The target is a putative tautomerase from Bacillota: MPFVRVGYMEQQYTEQDLSGISRCIMNALIEHFQVPPKDYFQVFHAHKQSEFYYSSDYLNVPRTDKLLYIQITMGSGRTTEQKKSFYQRLAALISIECKTRPEDVFVTLVETELEDWSFGNGLAQMIL

The starting design is a 74-residue minibinder: MPPPTRAERRLESGLVQDLMYLLERDPDAVPEQKERALRAVREAGYRDLEEQQFKFPYLFRAIAYVEREARRRQ

Predicted complex (target, then binder):
């Protein structure tokens, strides 16, 4: 049940890069969170420089204008160890795909309940 | 009976997601995953079916759904 939002600074990524990042996210979700391949819901948002802010060094992580803000709204029930392995794998995959530094892969997970989702038709398909 | 705890709801959510995953990737493994899910429910302290269904209602609906879909796809 993942819904992915990716924020990035405009002109830092091509359409080919974004397509590759989309696949990297989906592959990590399948591998580490047991997500069905058809459970694929993602949006990408290009931001102007004046609308994109980050710390260059908070927690001793050097960041650049290629920072990816990746927010994943998901079902609860995945373990801390699954989440740790997901972060490591996603950063590694994106680094290979786009030459993006692992330090520029920023991830937050937002856990939700089964009843918090409607996949369309005004139905809560996960609790029918 | 008291409502499900946060830990019980997290367990239910994970089990439902695992069933939905296996339905898509390996429908023939659905019976085994059902047994794993029921074992997890018993290990959480519930052996009475009525109690199980009260604490984990979405899991039991998901089991029924995935068993029907796996059979229909054969």

The site is made largely of target loops, including Gln34 to Asp39, Ser76 to Arg78 and Gln125 to Leu128, together with the stretch around Leu114. The binder meets it with helices 1 and 4. All structures and outcomes here are computed predictions, not measurements. Each variant is compared with its parent, the best design so far.

## Variant 1: Y21L

Binder Tyr21, in helix 1, rests against target Gln34, Val35 and Pro36. With Y21L, does the binder become less sticky?

Result: Yes, it is predicted to be far less sticky. No reliable binding arrangement emerges, suggesting that leucine cannot replace the broad ring against this loop.

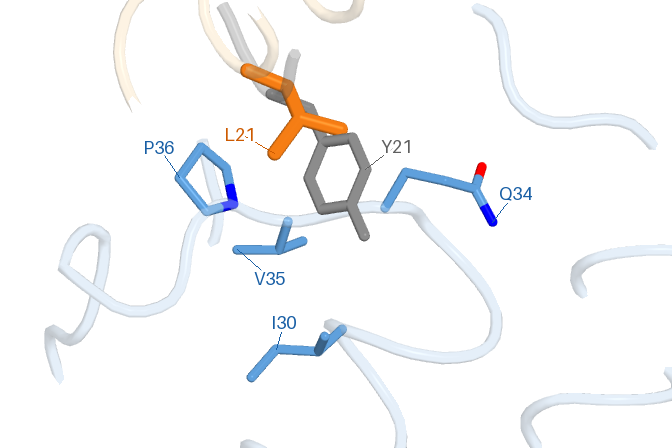
Y21L beside target Ile30, Gln34, Val35 and Pro36, with the old side chain gray, the new one orange and target residues blue. These views use one predicted model apiece and draw its polar contacts as dashes; the description keeps to bonds found in a majority of the models.

## Variant 2: G14I

Binder Gly14, in helix 1, grazes target Ser76, Gly77 and Arg78. Does G14I render the binder less effective?

Result: Yes, far less effective in the prediction. Its placement becomes uncertain, probably because a branched side chain crowds the loop.

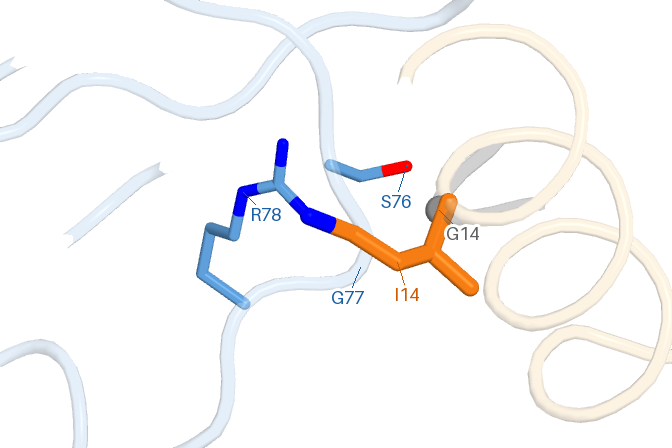
G14I beside target Ser76, Gly77 and Arg78.

## Variant 3: S13T and R61V

Binder Ser13 hydrogen-bonds to the backbone of target Ser76. In helix 4, binder Arg61 bonds to the backbone of target Ile127 and touches Leu128. How does S13T with R61V compare with the parent?

Result: It probably underperforms by a wide margin. The modelled complex is unreliable. Valine cannot make arginine's hydrogen bond, and threonine's extra methyl may crowd the target, so either could be responsible.

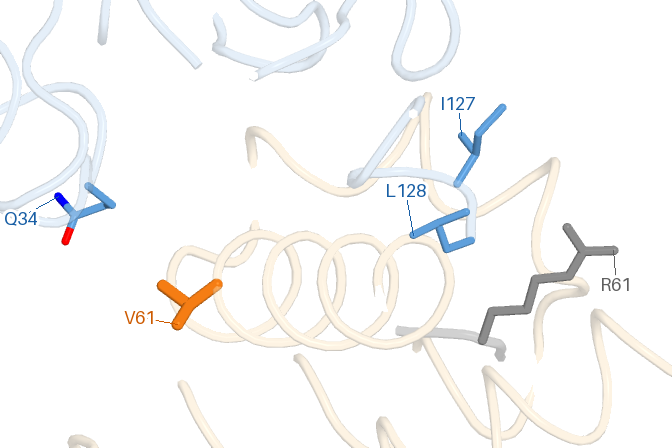
R61V laid onto the parent's pose, near target Gln34, Ile127 and Leu128.

## Variant 4: Y58D

Binder Tyr58, in helix 4, lies against target Leu114 and Ile127. In which direction does Y58D push binding?

Result: Predicted binding goes downward, with no dependable pose. A short, charged aspartate likely suits these hydrophobic neighbours poorly.

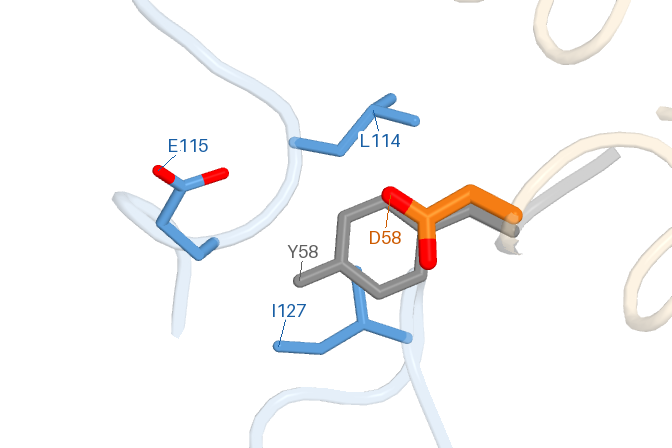
Y58D beside target Leu114, Glu115 and Ile127.

## Variant 5: R9Y and S13Y

In helix 1, binder Arg9 forms a salt bridge with target Glu113, while binder Ser13 bonds to target Ser76. With R9Y and S13Y, does the binder become less sticky?

Result: Yes, much less sticky by prediction, and its position is unresolved. Lost charge, added bulk or both may be the cause.

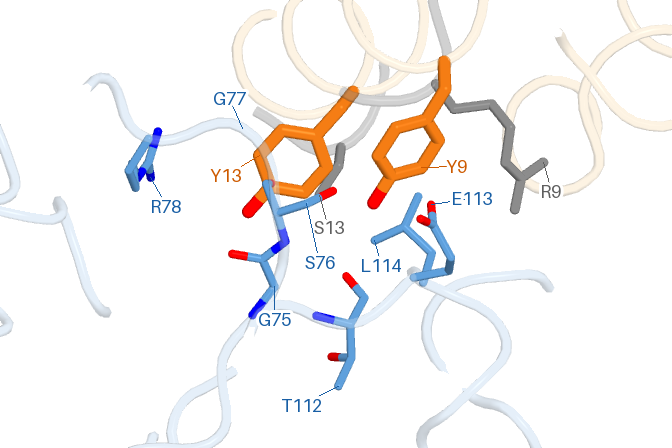
R9Y and S13Y laid onto the parent's pose, near target Ser76, Glu113 and Leu114.

## Variant 6: R9H and D18T

Binder Arg9 and Asp18, both in helix 1, form salt bridges with target Glu113 and Arg78, respectively. Do R9H and D18T render the binder less effective?

Result: Yes, it is expected to be far less effective. No clear pose remains. Removing two charge pairs plausibly hurts, though their separate costs are unknown.

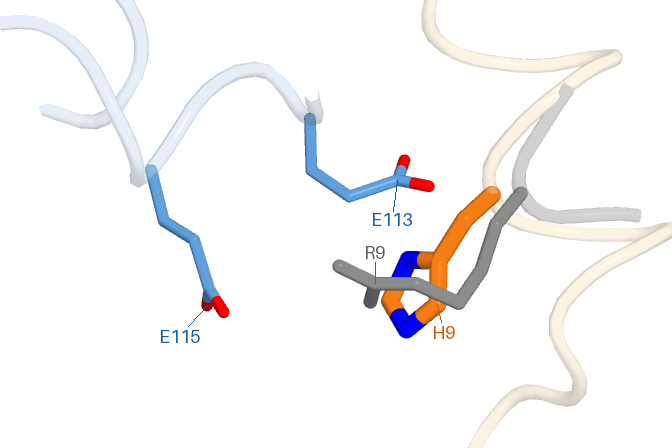
R9H beside target Glu113 and Glu115.

## Variant 7: Q17Y

Binder Gln17, in helix 1, touches target Gly75 and hydrogen-bonds to the Ser76 backbone. How does Q17Y compare with the parent?

Result: It probably falls far short. Tyrosine may give up the hydrogen bond without fitting well enough to compensate, but the pose is too uncertain to tell.

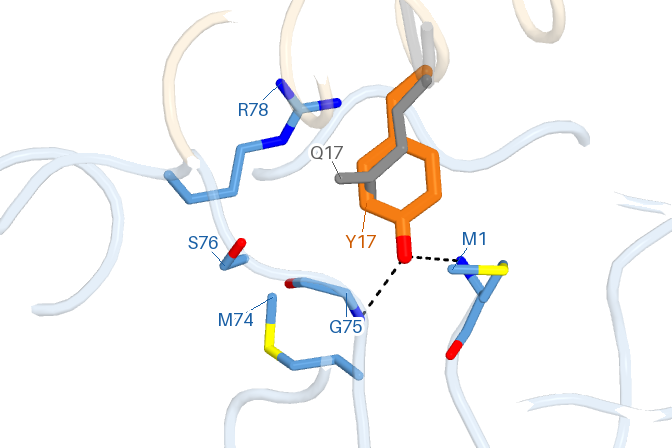
Q17Y beside target Met1, Gly75 and Ser76.

## Variant 8: S13L and M20Y

Binder Ser13 bonds to target Ser76, while binder Met20, further along helix 1, only brushes target Pro36 and Met126. Which way do S13L and M20Y push binding?

Result: Sharply downward in the prediction, leaving no trustworthy pose. Leucine lacks serine's hydroxyl, a likely cost, although the new tyrosine may contribute.

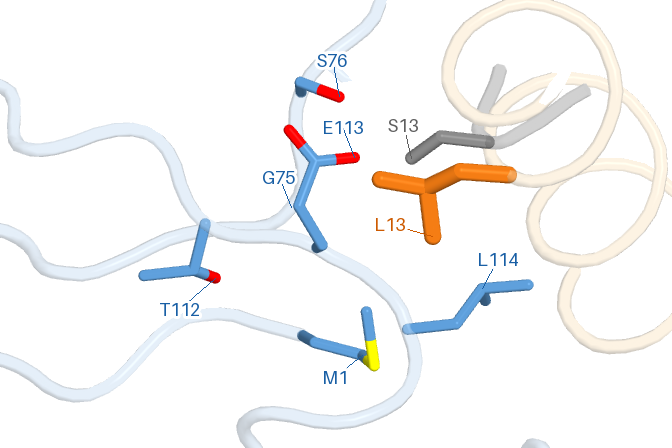
S13L beside target Gly75, Ser76 and Leu114.

## Variant 9: S13K and M20V

Binder Ser13, bonded to target Ser76, and the lightly engaged binder Met20 change again. With S13K and M20V, does the binder become less sticky?

Result: Yes, modelled stickiness drops steeply, and the binder cannot be placed reliably. Lysine may be too long for serine's space, and valine is less favourable in a helix than methionine.

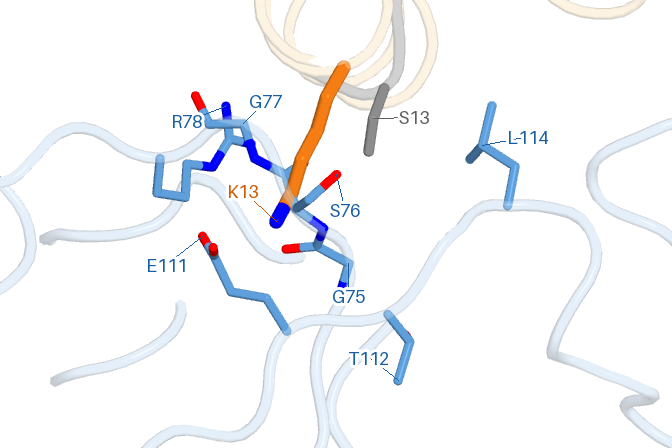
S13K laid onto the parent's pose, near target Ser76, Glu111 and Leu114.

## Variant 10: R10Y

Binder Arg10, in helix 1, touches target Gly77, bonds to the Arg78 backbone and forms a salt bridge with Glu111, despite the target's like-charged Lys83 nearby. Does R10Y render the binder less effective?

Result: Yes, it is predicted to be much less effective, with no settled pose. Arginine's polar contacts apparently outweigh any repulsion.

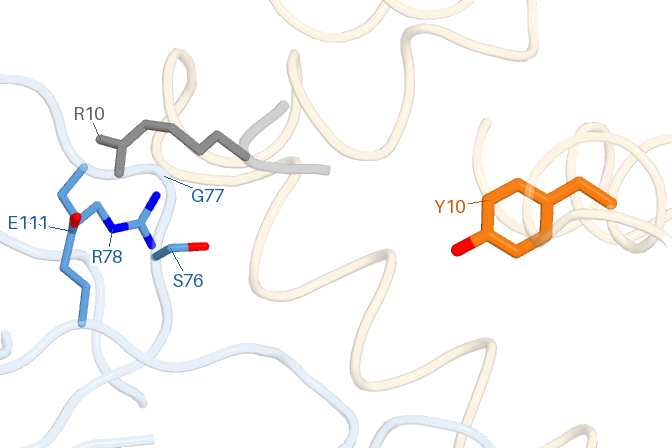
R10Y laid onto the parent's pose, near target Gly77, Arg78 and Glu111.

## Variant 11: E35R

Binder Glu35, in helix 2, has no consistent contact with the target. How does E35R compare with the parent?

Result: It probably outperforms the parent, and is carried forward. The arginine makes no consistent contact either, so direct contacts do not explain the gain. Longer-range electrostatics is one possibility.

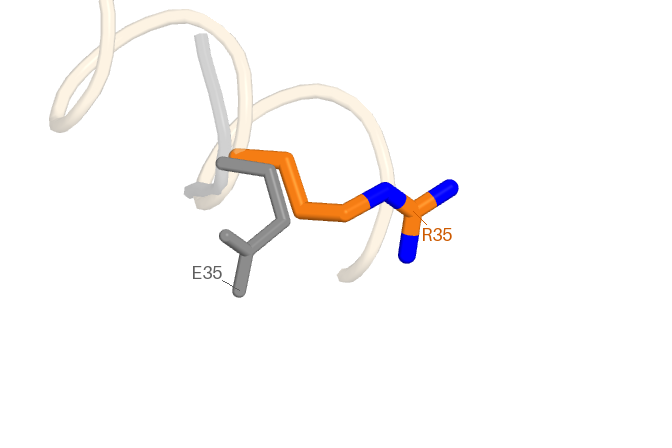
E35R, with no target residue close enough to be drawn.

## Variant 12: S13R

In the parent carrying E35R, binder Ser13 bonds to target Ser76 and also touches Leu114. In which direction does S13R push binding?

Result: Computed binding goes steeply downward, without a credible pose. This substitution isolates position 13 and, like the earlier ones there, suggests a tight space suited to serine's small hydrogen-bonding side chain.

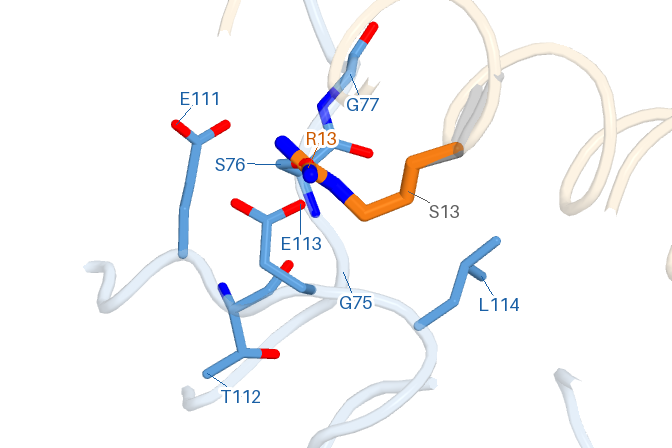
S13R laid onto the parent's pose, near target Ser76, Glu111 and Leu114.

## Variant 13: R9K and Y58S

Binder Arg9 now forms salt bridges with target Glu113 and Glu115, and binder Tyr58 covers target Leu114 and Ile127. With R9K and Y58S, does the binder become less sticky?

Result: Yes, it is predicted to be less sticky. Binder Lys9 still touches target Glu113 but keeps only the Glu115 bridge. Binder Ser58 merely skims target Leu114, Met126 and Ile127. Either loss could account for the decline.

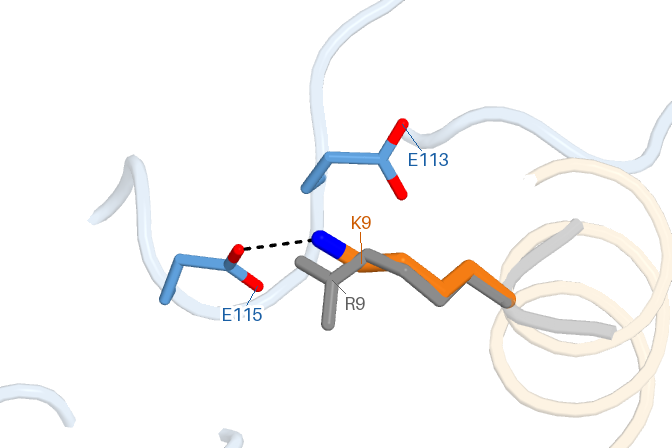
R9K beside target Glu113 and Glu115.

## Variant 14: R9V and R61H

Binder Arg9 pairs with target Glu113 and Glu115, and binder Arg61 bonds to the backbone of target Ile127. Do R9V and R61H render the binder less effective?

Result: Yes, far less effective as modelled, with its placement in doubt. Valine cannot form salt bridges and histidine may not reach the backbone, but the effects cannot be separated.

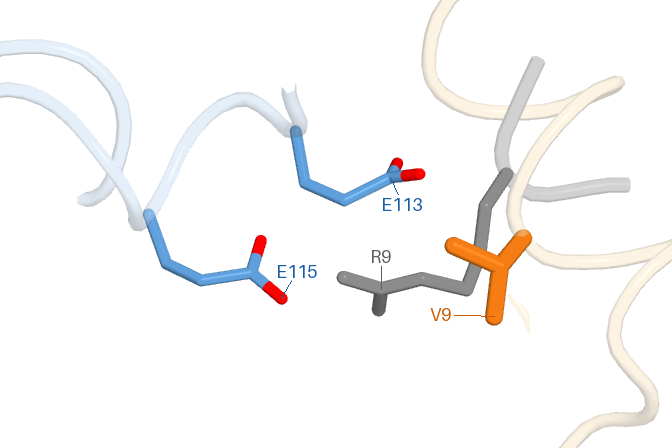
R9V laid onto the parent's pose, near target Glu113 and Glu115.

## Variant 15: Q17W and R25F

Binder Gln17 touches target Gly75 and bonds to Ser76, while binder Arg25, also in helix 1, leans on target Pro37. How does Q17W with R25F compare with the parent?

Result: It probably outperforms the parent, and both substitutions are kept. Binder Trp17 nestles against target Met1, Gly75, Leu114, Trp117, Phe119 and Met126, and binder Phe25 spans target Gln34 to Pro37. Elsewhere, binder Ser13 gains a hydrogen bond to target Ser76, binder Tyr21 gains one to the target's Met1 backbone, and binder Met20 settles against target Met126.

Broader hydrophobic packing likely outweighs glutamine's lost bond. Tryptophan may fill this space in a way tyrosine cannot, though neither substitution can be credited alone.

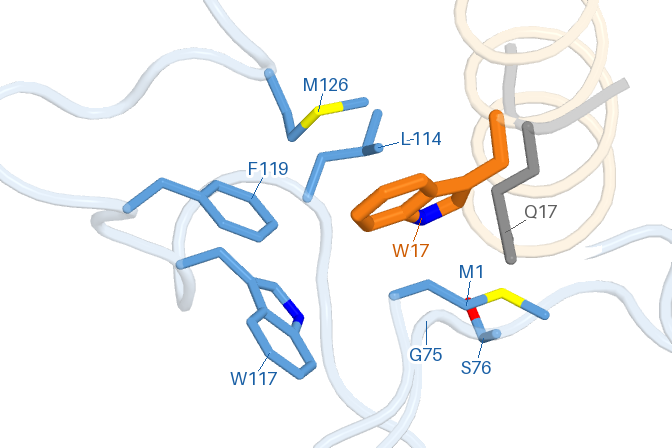
Q17W among target Met1, Gly75, Leu114, Trp117, Phe119 and Met126.

## Variant 16: M20F and L22A

Binder Met20 now rests on target Met126, while binder Leu22, in the same helix, makes no lasting target contact. Which way do M20F and L22A push binding?

Result: Predicted binding goes upward, and both are kept. Binder Phe20 still meets target Met126, and binder Ala22 stays unengaged. The contacts leave the gain unexplained, though a more rigid ring or alanine's preference for helices might help.

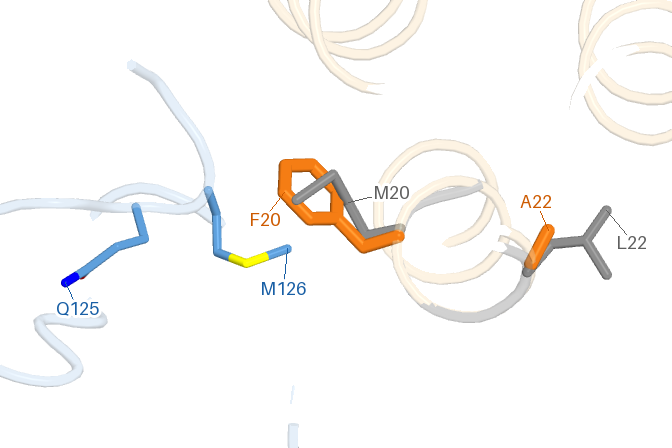
M20F and L22A, shown with target Gln125 and Met126.

## What the predictions favour

The best design, variant 16, carries Q17W, M20F, L22A, R25F and E35R, and ranks far above the start with a confidently predicted interface.

Its sequence is: MPPPTRAERRLESGLVWDLFYALEFDPDAVPEQKRRALRAVREAGYRDLEEQQFKFPYLFRAIAYVEREARRRQ

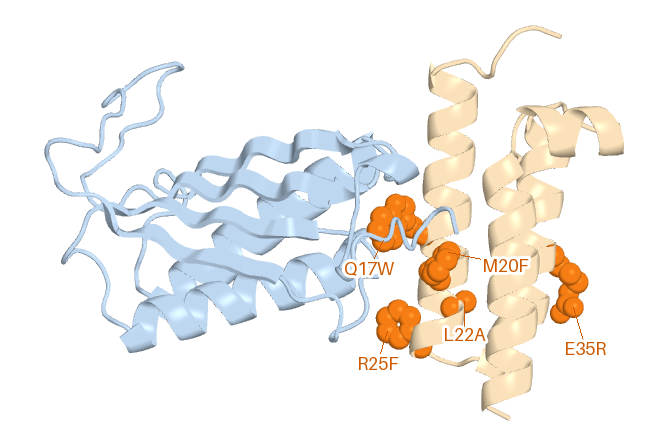
The final complex, with the target pale blue, the binder pale orange and side chains that differ from the start as orange spheres.

Binder helix 1 carries most of the interface. Beside the target's Ser76 loop, the predictions favour small binder residues, Ser13 and Gly14. Around them, binder Arg9, Arg10 and Asp18 complement the charges of target Glu113, Glu111 and Arg78, respectively, although of these three only Arg10 is tested alone.

Further along, the favoured binder is aromatic: Trp17 meets the hydrophobic cluster around target Trp117, Phe20 meets target Met126, and Tyr21 and Phe25 cover the loop around target Pro36. In helix 4, binder Tyr58 supplies a ring for target Leu114 and Ile127, and binder Arg61 a long hydrogen-bond donor for the target's C-terminal backbone.

The predictions argue against adding bulk at binder positions 13 and 14, removing the salt bridges, or trading Tyr21 or Tyr58 for smaller side chains. At position 17, they caution against treating rings as interchangeable: tyrosine fares poorly where tryptophan, accompanied by Phe25, fares well.